# Editing a nanobody against a Roadblock/LAMTOR2 domain

A helix, the loop that follows it and a neighbouring stretch of β-sheet form the surface this nanobody covers. They belong to a Roadblock/LAMTOR2 domain-containing protein from Agaricomycetes. All structures and outcomes here are computed, with nothing measured at the bench.

Target: MPAELEQTLSMLSAHRSVLGYILLSRGEQVSIIRHSGVVFEGDQGKKYAAVIRRIVESVQTGLEEDSIRFMRIRTKRHELMISPDQRYLLAVLHDPAI

Starting nanobody: QVQLQESGGGLVQPGGSLRLSCAASGFTSGPYLDSWVRQAPGEGREWVSSIWWDGGSAYYADSVKGRFTIARDNVKNTLYLLMDSLKSDDTAVYYCARVVLGEIAVSWGQGTQVTVSS

Modelled complex:
């Protein structure tokens, strides 16, 4: 993994509010490139990956030619920030109250 | 894309205070996390503090907690580090950095020297 990408993800993980992140490839088949935090491990991580990709694709379909810069999904306990770009989907789960 | 420039470093006695500034120029789209990172001579980089772009949570390394405060001025697009009760161990070059989530990239400033010496 490129050193700059590694440094970027490491800096995100250092922030105490960050419960975890998941970095996904874009393409026909979802692939978890990297993850952090127990919330994104194992089968739960795979479920998150599939759901996040589906949400982004569904919203993008509704926007047609416009494109998503950033999505923020606030739940009862947490906030999921999703930042798509051309090759990756980065999702960060954090506690906005801390 | 974004350019970061630190200022406010200098020589200070133990127990003293300094305010570092990090001016950001250029546009940053989407969420970002701003951080202060320091590097003492002959050592690796040490994370000091971070704050989200919307002024939400701020976090501190245990070594500076209670002595340092991170803050943002979104009108001036400037990040601050208020350092109180400085110790000789705080001597380092202090860098600001911005992690932009949508680009999965980090931009670094060039650093400002802080020297704490009696």
């Amino acid at each position: 993994m490129p050193a700059e990408l590694e440094q970027t993800l490491s800096m995100l993980s250092a922030h105490r509010s960050v419960l975890g992140y998941i970095l996904l490839s874009r393409g026909e088949q979802v692939s978890i490139i990297r993850h952090s935090g127990v919330v994104f491990e194992g089968d739960q991580g795979k479920k998150y990956a599939a759901v996040i990709r589906r949400i982004v694709e569904s919203v993008q379909t509704g926007l047609e030619e416009d494109s998503i810069r950033f999505m923020r999904i606030r739940t009862k306990r947490h906030e999921l920030m999703i930042s798509p770009d051309q090759r990756y989907l980065l999702a960060v789960l954090h506690d906005p109250a801390i | 894309q974004v350019q970061l420039q630190e200022s406010g470093g200098g020589l200070v006695q133990p127990g003293g205070s300094l305010r570092l500034s990090c001016a950001a120029s250029g546009f940053t789209s989407g969420p970002y996390l701003d951080s202060w990172v320091r590097q003492a001579p002959g050592e690796g980089r040490e994370w000091v503090s971070s704050i989200w772009w919307d002024g939400g949570s701020a976090y501190y390394a245990d070594s500076v907690k209670g002595r340092f405060t991170i803050a943002r001025d979104n009108v001036k697009n400037t990040l601050y580090l208020l350092m109180d009760s400085l110790k000789s161990d705080d001597t380092a070059v202090y860098y600001c950095a911005r992690v932009v989530l949508g680009e999965i990239a980090v931009s670094w400033g060039q650093g400002t020297q802080v020297t704490v010496s009696s």

Numbering runs sequentially along each chain, without an antibody scheme. Each candidate is built on the best design so far, the incumbent, and compared with it.

## W53Y/D54Y/G102F/V106Q

Would W53Y/D54Y/G102F/V106Q mature affinity? No, it erodes predicted affinity. In the incumbent, Trp53 and Asp54 engage target Arg72, Gly102 grazes target Ser83, and Val106 rests against target Gln7. The candidate cannot be placed reliably, so contacts cannot explain the loss.

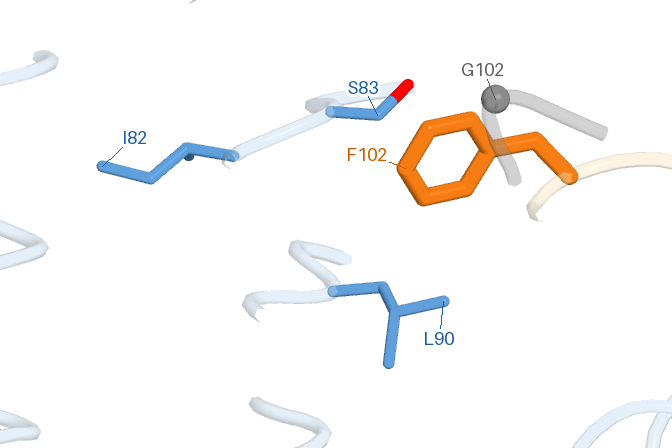
G102F beside target Ile82, Ser83 and Leu90, with the old residue gray, the new orange and the target's blue. The close-ups each come from a single predicted structure, whose polar contacts are dashed; the text follows the consensus of the predictions, so the two can differ.

## Y59N

Does Y59N destabilize the association? No, the modelled complex becomes far more stable. In CDR2, Asn59 keeps tyrosine's contacts with target His15 and Arg16 and adds a hydrogen bond to the target's Ala14 backbone. Binder Ser50 also gains a bond to His15. A compact amide probably suits this polar helix end better than a ring. The edit carries forward.

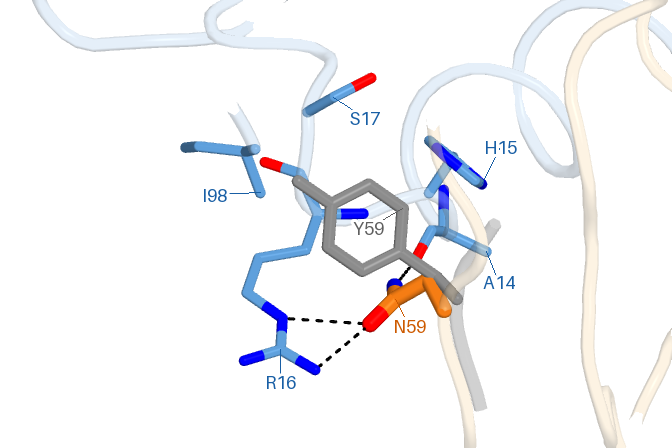
Y59N beside target Ala14, His15 and Arg16.

## A105S/V106L

What does A105S/V106L do to affinity? It is predicted to raise it. In CDR3, Leu106 settles against target Gln7 and Thr8, which valine only brushes, while position 105 stays peripheral. Binder Asp62 gains a salt bridge to target Arg16. Leucine's reach may help, though neither edit is tested alone. Both are kept.

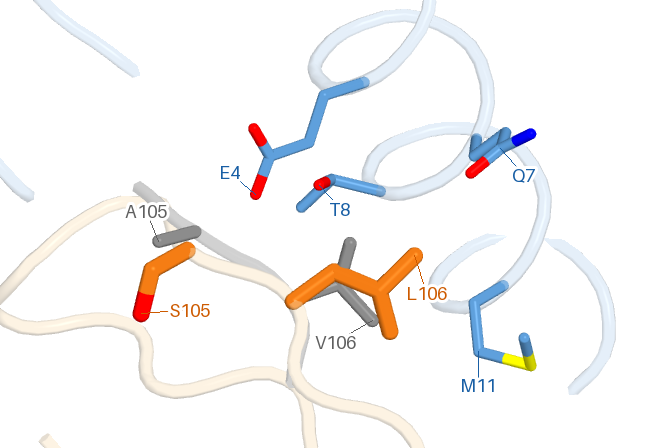
A105S/V106L beside target Gln7 and Thr8.

## S35T/S105D

Does the S35T/S105D candidate hold on more tightly? No, its modelled grip loosens greatly. Position 35 still meets target Met11, and 105 still skims target Thr8. Elsewhere, binder Val99 loses target Leu12, and binder Leu101 loses target Phe70 and Ser83, suggesting an indirect disturbance of CDR3.

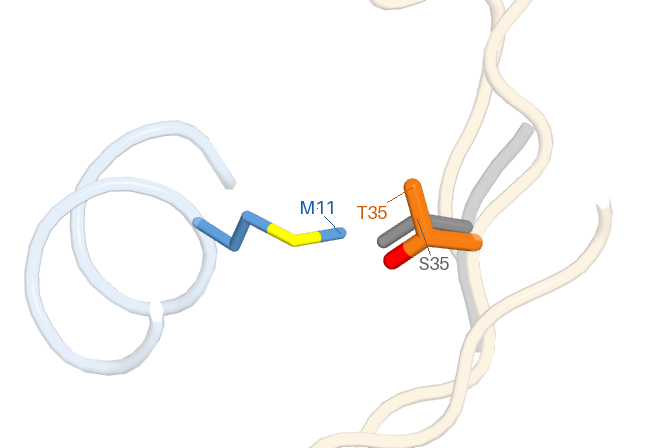
S35T beside target Met11.

## S50Y

Is the S50Y candidate a better binder than the incumbent? No, it is predicted to be far poorer. Tyr50 keeps serine's contact with target His15 and adds hydrogen bonds to target Ser17. However, binder Leu33, Ser35 and Trp47 lose target Leu12, Met11 and Ala14, respectively. The bulky ring may wedge the nanobody off the helix.

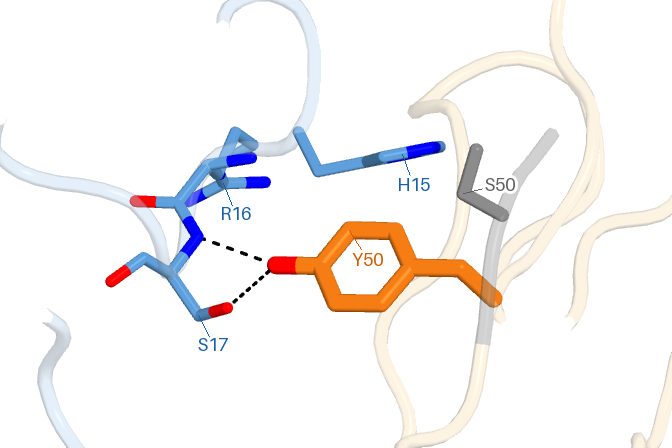
S50Y beside target His15, Arg16 and Ser17.

## S29D/L33S/A58G/I104V

Would S29D/L33S/A58G/I104V count as affinity maturation? Yes, computed affinity improves. In CDR1, Asp29 forms a salt bridge with target Arg69, where serine offers a hydrogen bond. Val104 nestles among target Leu5, Thr8, Leu9, Tyr88 and Leu90, spanning helix and sheet, whereas isoleucine meets only the sheet's Ser83 and Leu90.

Binder Ser33 gives up leucine's packing against target Leu12 and His15, and binder Gly58 makes no lasting contact. Credit cannot be divided among the edits, and all four enter the incumbent.

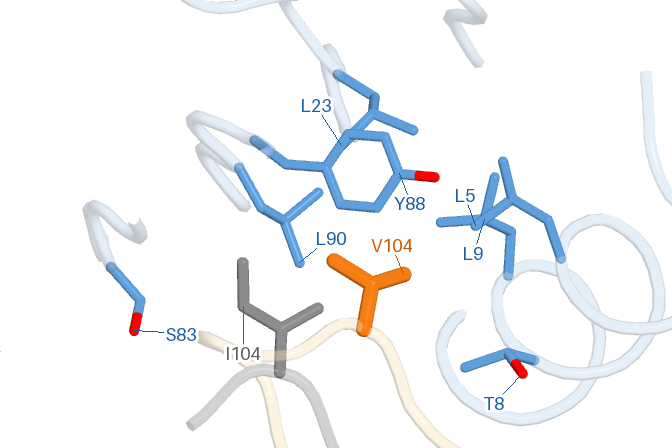
I104V among target Leu5, Thr8, Leu9, Tyr88 and Leu90.

## V99L/L106I

Does V99L/L106I make the association less stable? Yes, the predicted loss is large. Both positions keep their helix contacts, with Leu99 adding target Leu12 and Ile106 adding target Met11. But binder Trp52 loses Leu12, and binder Asn59 loses its bond to the target's Arg16 backbone. The new packing may come at CDR2's expense.

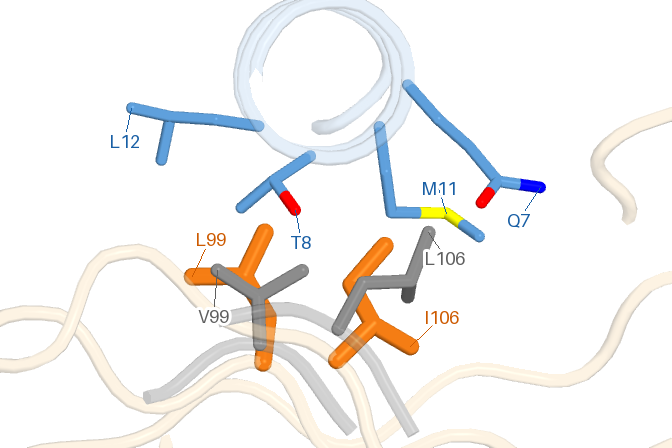
V99L/L106I beside target Gln7, Thr8, Met11 and Leu12.

## V104I/L106A

How does V104I/L106A affect affinity? It sharply lowers the predicted affinity. Ile104 lacks valine's contacts with target Thr8 and Leu9, and the short Ala106 gives up leucine's packing against target Gln7 and Thr8. Either edit could weaken CDR3's seat on the helix.

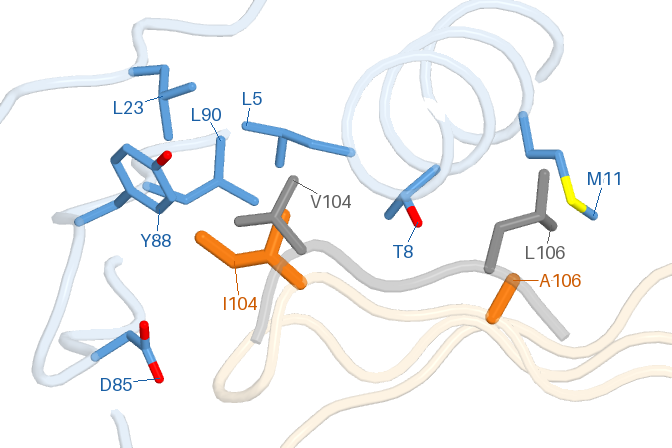
V104I/L106A beside target Leu5, Thr8, Tyr88 and Leu90.

## D29S/D54S/N59Y/E103R

Does D29S/D54S/N59Y/E103R tighten the hold? No, the computed grip loosens. The serines remove salt bridges to target Arg69 and Arg72, although Ser54 hydrogen-bonds to the latter. Tyr59 forfeits the bonds asparagine now makes to target His15, Arg16 and Ser17, while position 103 remains marginal. Lost polar pairing is a plausible cause.

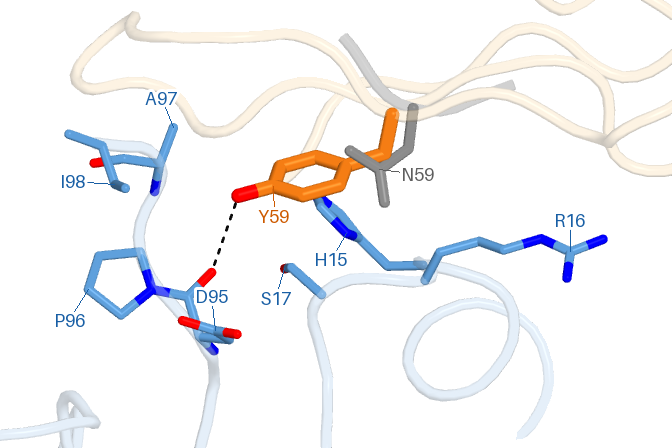
N59Y beside target His15, Arg16 and Ser17.

## V104M

Does V104M make a better binder? No, it is expected to be poorer. Met104 keeps target Leu5, Tyr88 and Leu90 but trades target Thr8 and Leu9 for Leu23 and Asp85. Binder Gly102 also loses its backbone bond to target Ser83. This largely hydrophobic pocket seems to fit compact valine better than a long, flexible side chain.

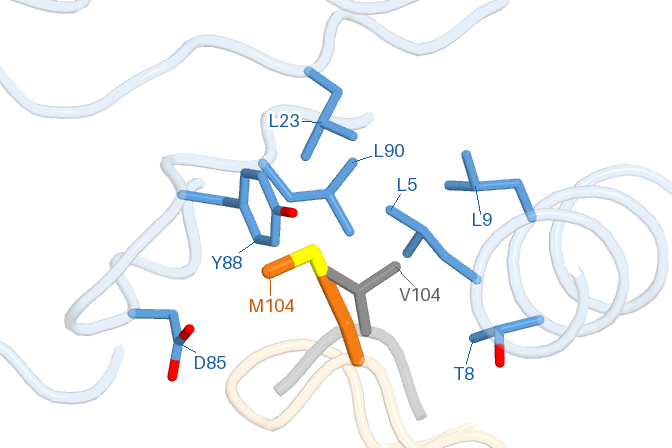
V104M among target Leu5, Leu23, Tyr88 and Leu90.

## W52S/D54S/N59Y/G102V

Is W52S/D54S/N59Y/G102V an affinity-maturing change? No, predicted affinity falls steeply. The incumbent's Trp52 lies against target Leu12, His15, Val18, Met81 and His94 and hydrogen-bonds to His15 and Ser17. Serine keeps none of this. Position 54's salt bridge, position 102's backbone bond and most of position 59's hydrogen bonding also vanish, so no single edit can be blamed.

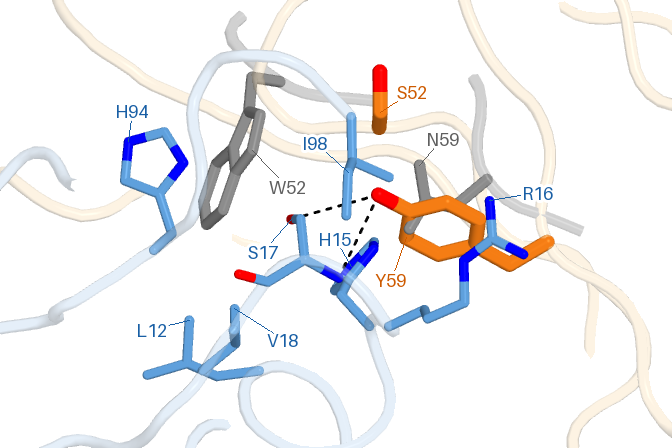
W52S/N59Y beside target Leu12, His15, Arg16 and Ser17.

## W52L/A97I

Does W52L/A97I weaken the association? Yes, the modelled complex is far less stable. Leucine lacks the broad ring and hydrogen-bond donor of binder Trp52, while isoleucine enlarges binder Ala97, which only grazes target Met11. Losing the ring may matter, but no dependable binding arrangement emerges to confirm it.

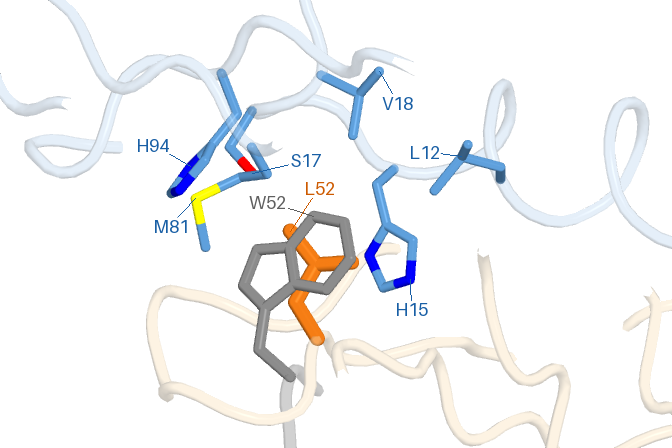
W52L among target Leu12, His15, Val18, Met81 and His94.

## P31Y/G102Y

What does P31Y/G102Y do to affinity? It is predicted to lower it. Tyr31 meets target Phe70 as proline does, and Tyr102 keeps the backbone bond to target Ser83 while reaching target Arg69. Yet binder Leu101 loses target Leu90, and binder Val104 loses target Thr8 and Leu9. The added bulk may shift CDR3.

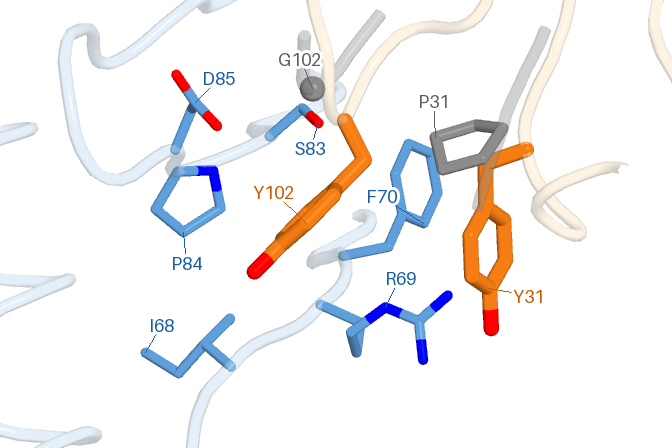
P31Y/G102Y beside target Arg69, Phe70 and Ser83.

## D29F/D54S

Does the D29F/D54S candidate grip more firmly? No, its predicted hold slackens. Phe29 touches target Arg69 but cannot pair with its charge, and Ser54 lets go of target Arg72. As in the earlier candidate lacking both aspartates, the missing salt bridges probably contribute.

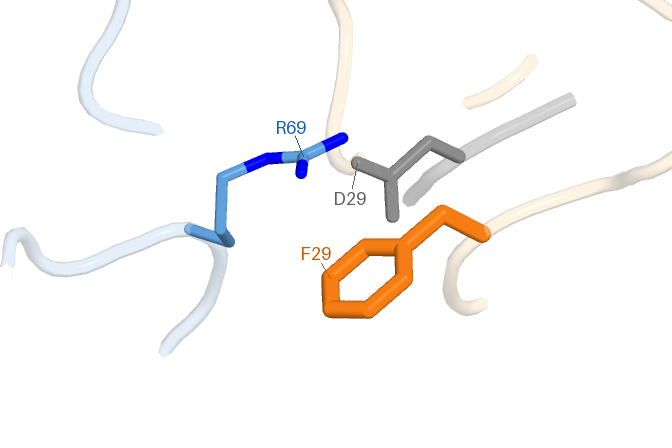
D29F beside target Arg69.

## I51L/G102L/V104L/S105R

Does I51L/G102L/V104L/S105R outdo the incumbent? No, computed binding is much poorer. Positions 51 and 105 stay on the fringe, and Leu102 keeps its backbone bond while adding target Arg69. Leu104 misses target Thr8 and Leu9, and binder Trp52 loses its bond to target His15. Both losses may count.

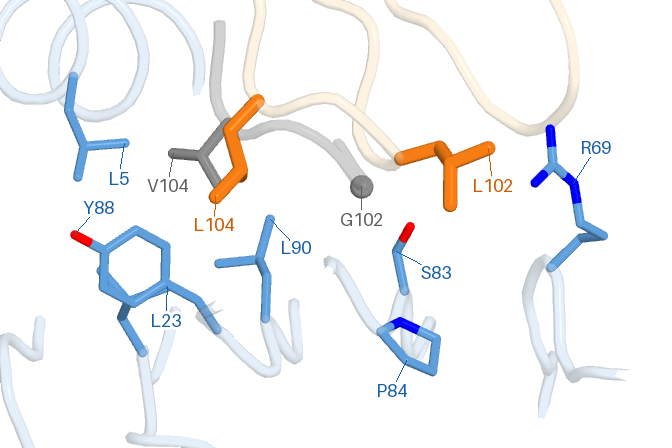
G102L/V104L beside target Leu5, Arg69, Ser83 and Tyr88.

## W52S/V104Y

Would W52S/V104Y mature affinity? No, modelled affinity erodes severely. Tyr104 gains hydrogen bonds to the backbone of target Ser83, Tyr88 and Leu90 but leaves target Thr8 and Leu9. Ser52 again abandons tryptophan's contacts, and the new bonds apparently cannot compensate.

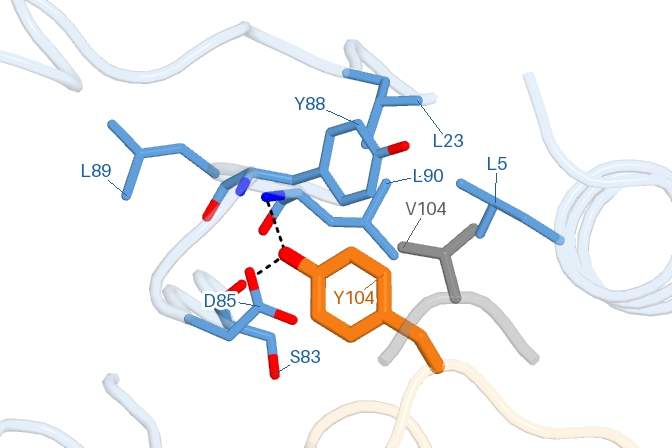
V104Y beside target Ser83, Tyr88 and Leu90.

## The resulting design

The best design combines Y59N, A105S/V106L and S29D/L33S/A58G/I104V. It is predicted to bind far better than the starting nanobody, with a confidently modelled interface.

Final nanobody: QVQLQESGGGLVQPGGSLRLSCAASGFTDGPYSDSWVRQAPGEGREWVSSIWWDGGSGNYADSVKGRFTIARDNVKNTLYLLMDSLKSDDTAVYYCARVVLGEVSLSWGQGTQVTVSS

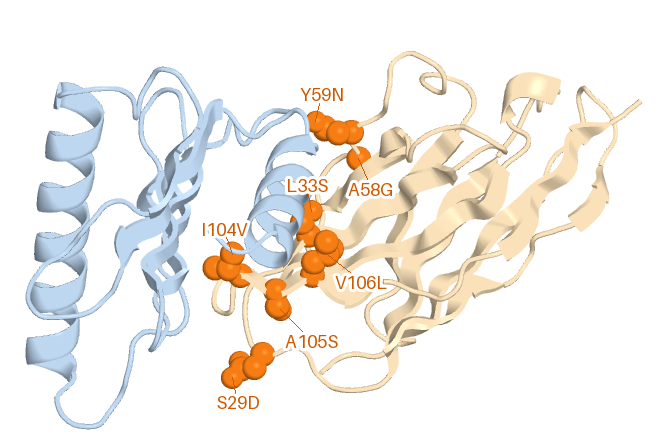
The final complex, with the target pale blue, the binder pale orange and side chains that differ from the start as orange spheres.

## What this target wants

Around the target's His15 loop, the predictions favor a broad aromatic at binder position 52, a small residue at 50 and a compact hydrogen-bonding amide at 59. Single edits support Ser50 and Asn59, while the case for Trp52 rests on its contacts and on combined edits. Combined edits also point to aspartates at 29 and 54, opposite target Arg69 and Arg72.

Along the helix and sheet, the predictions favor closely fitted hydrophobic side chains: binder Val99, Val104 and Leu106, with Gly102 bonding through its backbone to target Ser83. Every larger residue tried at 104 misses target Thr8 and Leu9, although only methionine is tested alone.

The modelled results argue against adding bulk at 50, 102 or 104, shrinking Trp52, or removing both aspartates. Be wary, too, of any new contact that costs the binder its existing packing on the helix.